The target was the C-terminal domain of wheat glutathione S-transferase 2: GIEELAMVDVWTEVEAQQYYPAISPVVFECIIIPFIIPGGGAAPNQTVVDESLERLRGVLGIYEARLEKSRYLAGDSISFADLNHIPFTFYFMTTPYAKVFDEYPKVKAWWEMLMARPAVQRVCKHMPTEF

The starting binder was a nanobody: QVQLQESGGGLVQAGGSLRLSCAASGRTISDYVMGWFRQAPGKEREFVATIIVKTGMKYYTDSVKGRFTISRDNAKNTVYLQMNSLKPDDTAVYYCAAQDFDKGTKLREENAEYWGQGTQVTVSS

Backbone model:
């Protein structure tokens, strides 16, 4: 209904405005810049990583509180509001900082639940892992 | 402390294939970013391929993409480099190298903490 679509819209915007800006600099520093950008450095800019991790912890705390009350971000059923997290979270989990999710058990369980779904696994097979 | 031992080098004709092995002892390879460098006579040692063992993410230098495949076998505590369509320009001593995963994801010569002794690969025309 309209209420369900509104919640999907809300949590899609939370990903775009809060989650993505908090998680993407870690992925850029650890994955994209070193391996995809010509002339990239051997190590990440640690100041950028530390600031981004602090911001990410704040966002994950909000997600943790939401996921204590809801099976998925927008409600009881999986929606685009969950699925739009997959690309950058997938690569973030390949960095040494993946353990930050251990501090947020509901968020970690939510991620594991998404990754256990066959449709998600099929999409993830197309994510580049060789560069 | 991890110790690395390369094997599998040798003489092969152009167009042929070789598989290099890097057997690790002392610690599990899953703690490391591991990879291969090579040094041709009179040249600087250059990066070839790396694998983040824990996650399977792989990176290659441009000249070997599509011809070389890096892989791991956690049960044997070993990393492999499958080298296909070999060219005379691939002739070099090949070195296995490792860096603690927690110290960074990109393996560079100046950052690698552990090295093998090298194995010679010679590609004849």
């Amino acid at each position: 209904g309209i209420e369900e679509l509104a919640m999907v819209d809300v949590w899609t915007e939370v990903e775009a405005q809060q989650y993505y800006p908090a998680i993407s600099p870690v992925v850029f520093e650890c994955i994209i810049i070193p391996f995809i950008i010509p002339g990239g450095g051997a190590a990440p800019n640690q100041t950028v990583v530390d600031e981004s991790l602090e911001r990410l912890r704040g966002v994950l705390g909000i997600y943790e509180a939401r996921l204590e009350k809801s099976r998925y971000l927008a409600g009881d059923s999986i929606s685009f509001a969950d699925l739009n997290h997959i690309p950058f979270t997938f690569y973030f989990m390949t960095t040494p900082y993946a353990k930050v999710f251990d501090e947020y058990p509901k968020v970690k369980a939510w991620w594991e639940m998404l990754m256990a779904r066959p449709a998600v696994q099929r999409v993830c097979k197309h994510m580049p892992t060789e560069f | 402390q991890v110790q690395l031992q390369e094997s599998g080098g040798g003489l092969v004709q152009a167009g042929g294939s070789l598989r290099l092995s890097c057997a690790a002892s002392g610690r599990t390879i899953s703690d490391y970013v591991m990879g291969w460098f090579r040094q041709a006579p009179g040249k600087e040692r250059e990066f070839v391929a790396t694998i983040i063992v824990k996650t399977g993410m792989k990176y290659y230098t441009d000249s070997v993409k599509g011809r070389f495949t890096i892989s791991r076998d956690n049960a044997k505590n070993t990393v492999y480099l499958q080298m296909n369509s070999l060219k005379p320009d691939d002739t070099a001593v090949y070195y296995c190298a490792a860096q603690d995963f927690d110290k960074g994801t990109k393996l560079r010569e100046e950052n690698a903490e552990y090295w093998g002794q090298g194995t010679q690969v010679t590609v004849s025309s």

The site combined two helical patches of the target, around Cys30 and Thr94, with loops spanning Pro34 to Pro44 and the tail ending at Phe131. The binder's CDR2 loop paired its backbone with that tail, while CDR3 reached target Cys30, Pro34 and Pro96. Numbering runs sequentially along each chain, not by an antibody scheme. Every structure and outcome here was computed, and none was measured.

## Trial 1: Position 106

With the starting design as the baseline, changing lysine 106 to glutamine raised predicted affinity. This CDR3 residue kept target Pro34 as a neighbour but lost its hydrogen bond there and its packing against Phe35 and Ala42. Binder Phe47 newly met target Gly39, though the contacts hardly explained the gain. This became the working design.

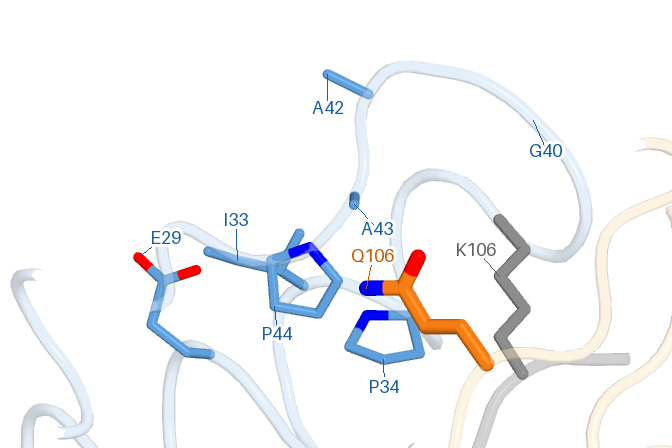
Lysine 106 (gray) to glutamine (orange), with target residues including Pro34 and Ala42 in blue. These views use one predicted model apiece and draw its polar contacts as dashes; the text goes by what most predictions agree on, which may be fewer bonds.

## Trial 2: Positions 58 and 106

Lysine 58 to threonine and glutamine 106 to arginine were evaluated together, and the prediction was unfavorable. In CDR2, Thr58 kept the backbone hydrogen bonds to the tail but lost the packing and salt bridge with target Glu130. That loss probably outweighed Arg106's added contacts with target Pro34 and Phe35.

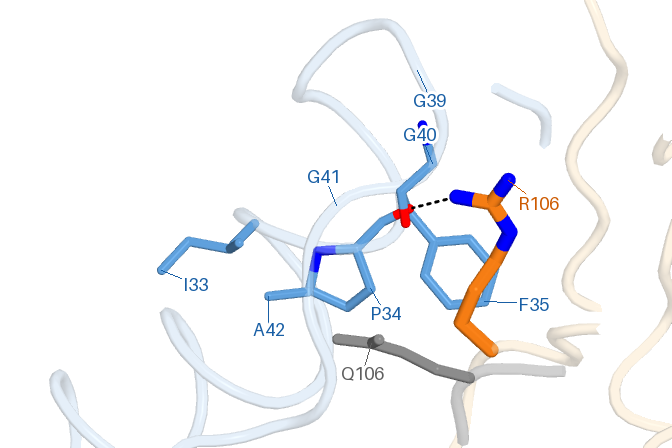
Glutamine 106 to arginine, near target Pro34 and Phe35.

## Trial 3: Positions 58 and 102

After lysine 58 to glutamine and aspartate 102 to serine, modelled binding moved sharply downward. No reliable complex emerged. Binder Asp102 had only grazed target Pro96, so removing the positive charge opposite target Glu130 was the likelier cause.

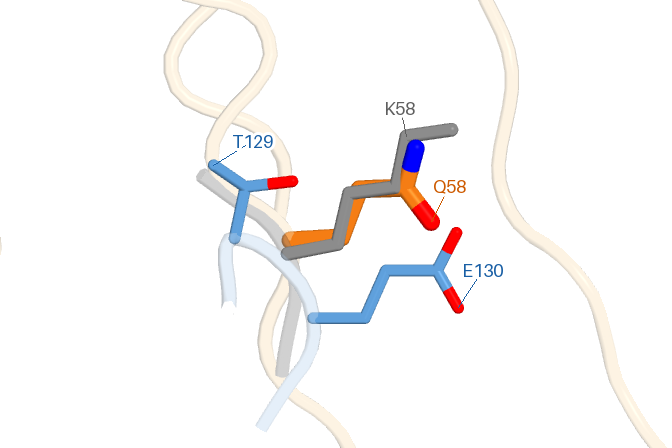
Lysine 58 to glutamine, beside target Thr129 and Glu130.

## Trial 4: Positions 105, 106 and 108

Threonine 105 to leucine, glutamine 106 to tyrosine and arginine 108 to glutamine were predicted to leave binding about unchanged. Tyr106 gained target Gly41, Ala43 and Pro44, but Leu105 lacked the hydrogen bond to target Cys30, and Gln108 lost target Ala43. These effects may have cancelled, and nothing was kept.

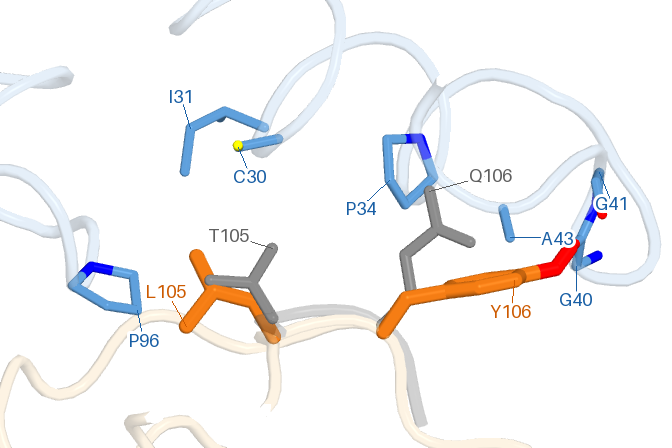
Glutamine 106 to tyrosine and threonine 105 to leucine, near target Cys30, Pro34 and Pro96.

## Trial 5: Position 57

With methionine 57 changed to leucine, predicted binding was roughly maintained. The shorter, branched side chain still met target Thr94 and Thr129, trading Tyr91 and Phe131 for Ile31. Either hydrophobic residue seemed to suit this patch, and methionine stayed.

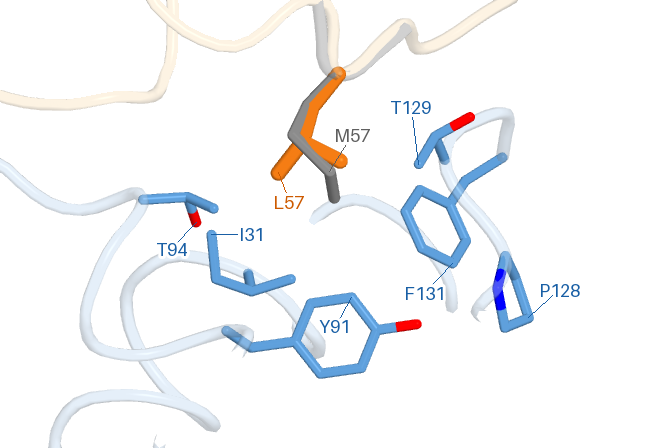
Methionine 57 to leucine, among target Ile31, Tyr91, Thr94 and Phe131.

## Trial 6: Positions 59, 101 and 102

The prediction for tyrosine 59 to phenylalanine, phenylalanine 101 to leucine and aspartate 102 to asparagine fell below the working design. Phe59 lost a hydrogen bond to target Ile31 and packing against Pro34. Leu101 gave up the ring's close fit against target Thr95 and Pro96, while Asn102 stayed peripheral. No single change could be blamed.

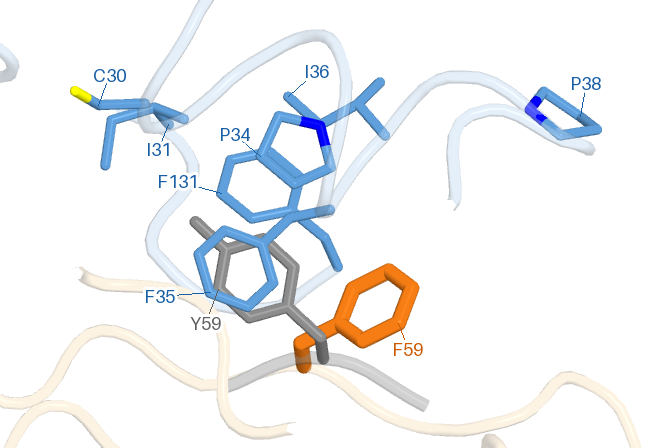
Tyrosine 59 to phenylalanine, near target Ile31, Phe35 and Phe131.

## Trial 7: Position 101

Changing phenylalanine 101 to isoleucine greatly lowered predicted affinity, leaving no dependable placement on the target. A branched side chain apparently could not replace a flat ring against target Thr95 and Pro96. Aromatic rings often stack well on proline.

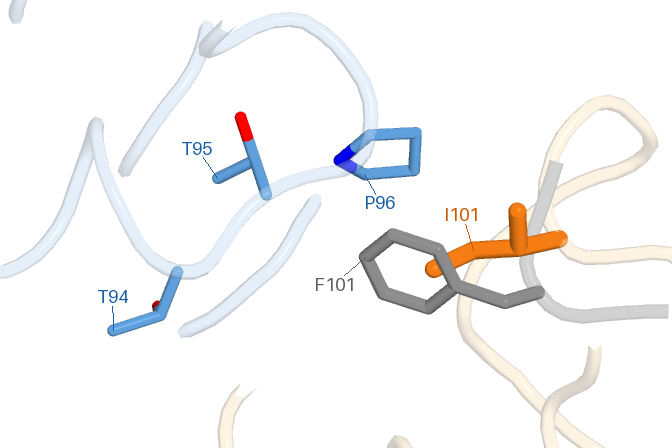
Phenylalanine 101 to isoleucine, beside target Thr94, Thr95 and Pro96.

## Trial 8: Positions 59 and 111

For tyrosine 59 to phenylalanine with asparagine 111 to aspartate, the computed verdict was favorable. Phe59 lost the hydrogen bond to target Ile31 but kept its aromatic partners, Phe35 and Phe131. Position 111 in CDR3 made no lasting contact before or after, so the contacts left the gain unexplained. Both changes entered the working design.

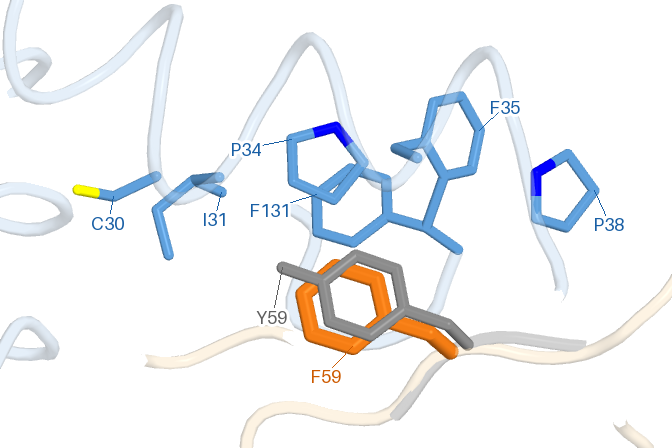
Tyrosine 59 to phenylalanine, with target Pro34, Phe35 and Phe131.

## Trial 9: Positions 56, 101 and 106

After glycine 56 to aspartate, phenylalanine 101 to tyrosine and glutamine 106 to phenylalanine, modelled binding moved downward. Yet Tyr101 added hydrogen bonds to the target backbone at Thr94 and Thr95, and Phe106 spread across target Phe35 and Gly41 to Pro44. Position 56 still only brushed target Thr129. The extra contacts gave no clue to the decline.

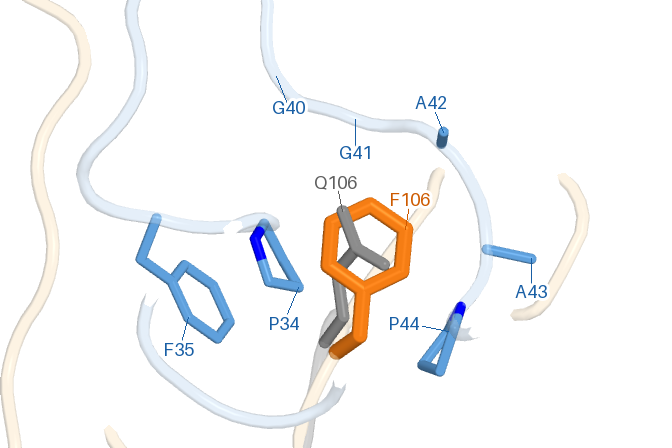
Glutamine 106 to phenylalanine, along target Pro34, Phe35 and Gly40 to Pro44.

## Trial 10: Positions 99 and 113

Glutamine 99 to isoleucine and glutamate 113 to aspartate were predicted to leave binding much the same. Neither CDR3 position steadily touched the target in either form, although binder Thr105 gained target Ile31. The pair was set aside.

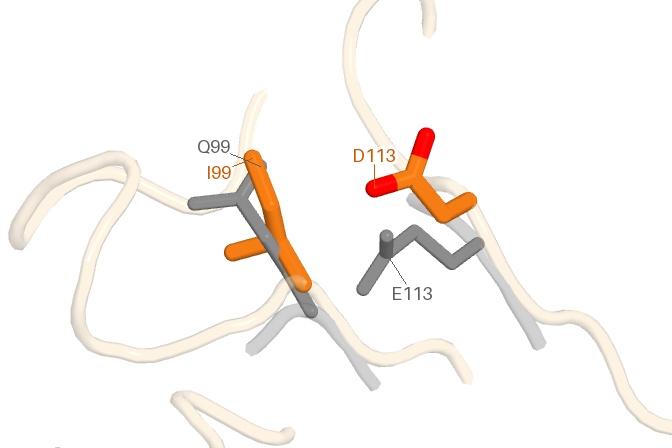
Glutamine 99 to isoleucine and glutamate 113 to aspartate, with no target residue close enough to draw.

## Trial 11: Positions 54, 99 and 102

With lysine 54 to proline, glutamine 99 to isoleucine and aspartate 102 to serine applied, predicted binding was enhanced. Positions 54 and 99 stayed off the interface, and Ser102 grazed target Pro96 but no longer target Lys99. Proline might have stiffened CDR2, but the contacts offered no explanation. All three changes were carried forward.

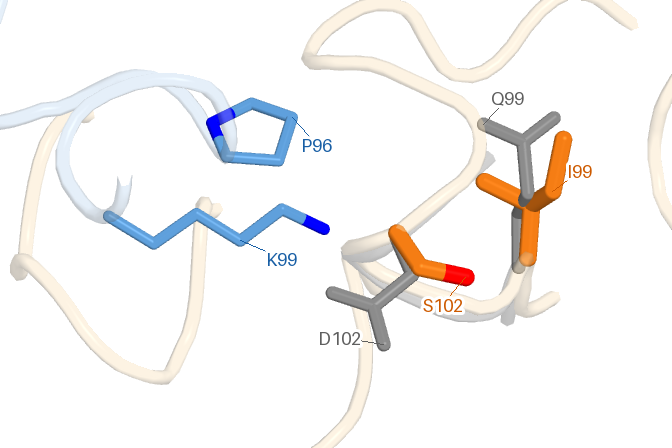
Aspartate 102 to serine and glutamine 99 to isoleucine, with target Pro96 and Lys99.

## Trial 12: Position 102

The prediction for serine 102 to tryptophan placed it below the working design. Like serine, the large ring only skimmed target Pro96, probably adding exposed hydrophobic bulk without useful packing.

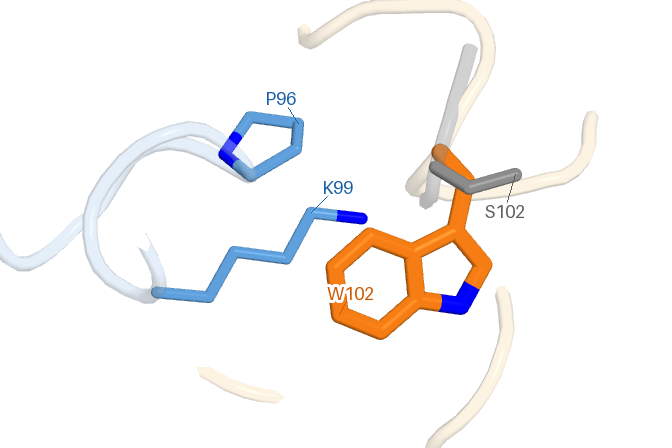
Serine 102 to tryptophan, near target Pro96 and Lys99.

## Trial 13: Position 55

Changing threonine 55 to glycine lowered predicted affinity steeply, and no convincing complex formed. Glycine removed the side chain that had rested on target Thr94 and may also have loosened CDR2.

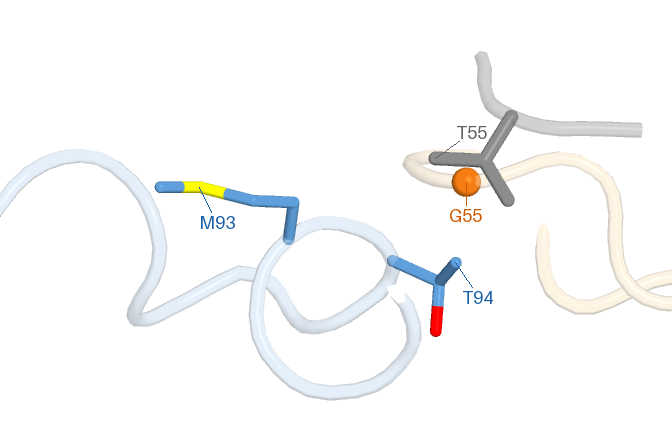
Threonine 55 to glycine, beside target Met93 and Thr94.

## Trial 14: Positions 55, 56 and 59

Threonine 55 to phenylalanine, glycine 56 to histidine and phenylalanine 59 to isoleucine drew a strongly unfavorable prediction. The binder could not be placed reliably. Crowding near target Thr94 and lost aromatic packing against target Phe35 and Phe131 were both plausible causes.

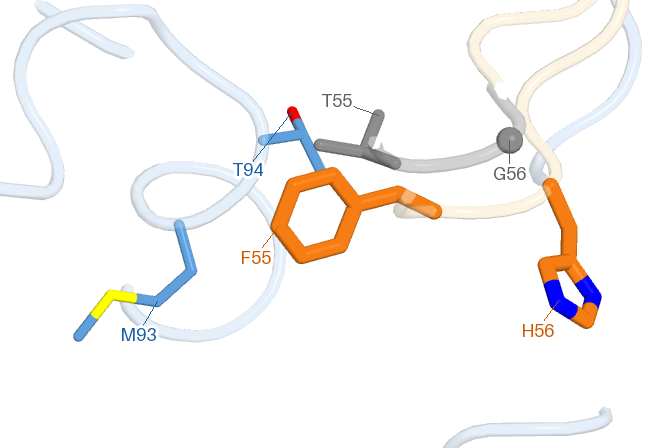
Threonine 55 to phenylalanine and glycine 56 to histidine, near target Met93 and Thr94.

## Trial 15: Positions 59 and 101

After phenylalanine 59 to tyrosine and phenylalanine 101 to isoleucine, modelled binding dropped far, with no trustworthy arrangement. Ile101 alone had done likewise in trial 7, so losing the ring against target Thr95 and Pro96 probably sufficed.

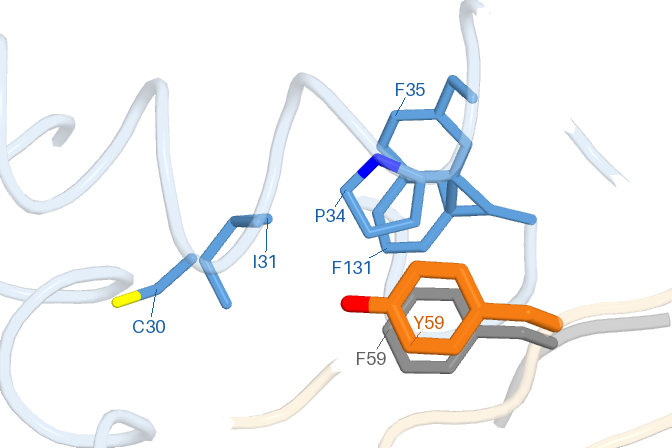
Phenylalanine 59 to tyrosine, near target Ile31, Phe35 and Phe131.

## Trial 16: Positions 55 and 59

Threonine 55 to valine and phenylalanine 59 to tyrosine were predicted to give a comparable binder. Valine, shaped like threonine, still rested on target Thr94, suggesting that size mattered more there than a hydroxyl. Tyr59 retained target Phe35 and Phe131. Neither change was adopted.

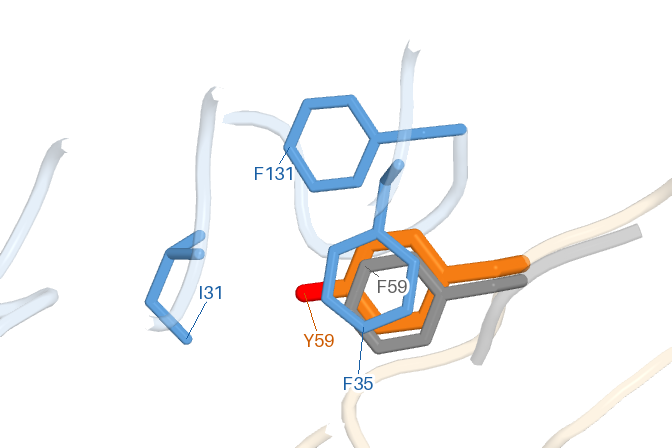
Phenylalanine 59 to tyrosine, beside target Ile31, Phe35 and Phe131.

## Trial 17: Positions 59 and 101

With phenylalanine 59 to tyrosine and phenylalanine 101 to tyrosine applied, predicted binding was greatly reduced. Tyr59 kept the same partners, while Tyr101 hydrogen-bonded to the target backbone at Thr94 and Thr95 but lost packing against Thr95. Trials 9 and 16 cast suspicion on Tyr101, whose hydroxyl may have been costly to bury, though it was never tried alone.

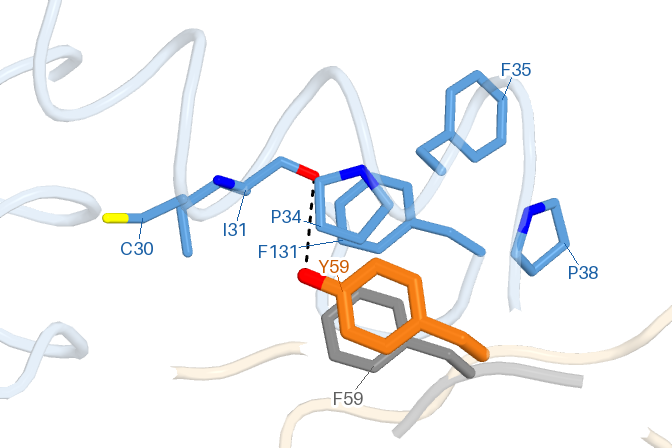
Phenylalanine 59 to tyrosine, with target Pro34, Phe35 and Phe131.

## Trial 18: Position 104

The prediction for glycine 104 to aspartate lay far below the working design. This CDR3 position shifted its faint contact from target Pro96 to Pro44, while binder Thr105 settled against target Pro96. The loop may have needed glycine's small size or backbone freedom.

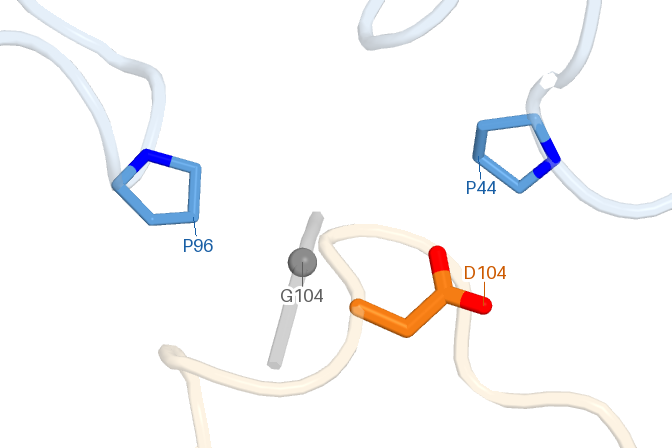
Glycine 104 to aspartate, with target Pro44 and Pro96.

## The resulting design

The best design overall came from trial 11: QVQLQESGGGLVQAGGSLRLSCAASGRTISDYVMGWFRQAPGKEREFVATIIVPTGMKFYTDSVKGRFTISRDNAKNTVYLQMNSLKPDDTAVYYCAAIDFSKGTQLREEDAEYWGQGTQVTVSS

It carried lysine 54 to proline, tyrosine 59 to phenylalanine, glutamine 99 to isoleucine, aspartate 102 to serine, lysine 106 to glutamine and asparagine 111 to aspartate. It was predicted to bind far better than the start, with a confidently modelled interface.

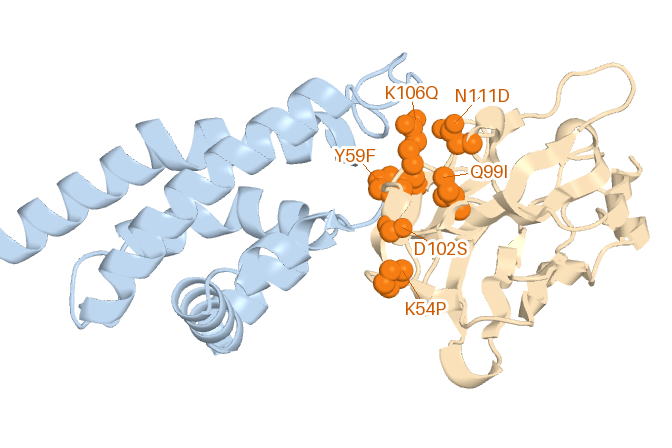
The final complex, with the target pale blue, the binder pale orange and the changed side chains as orange spheres.

The predictions favored a binder that held the target's tail through the backbones of Lys58 and framework Tyr60, with lysine's positive charge facing target Glu130. Around this, they preferred a small branched residue at 55 against target Thr94, a hydrophobic one at 57, and an aromatic ring at 59 against target Phe35 and Phe131.

In CDR3, they favored phenylalanine at 101 against target Thr95 and Pro96, a small residue at 102, glycine at 104 and glutamine over lysine at 106. Thr105 hydrogen-bonded to the target backbone at Cys30, as Gln106 and Arg108 did at target Gly41. Designs were predicted to fare worse when they lost the charge at 58, replaced Phe101 or Gly104, stripped the side chain from 55, or put tryptophan at 102, and extra contacts alone did not ensure better predicted binding.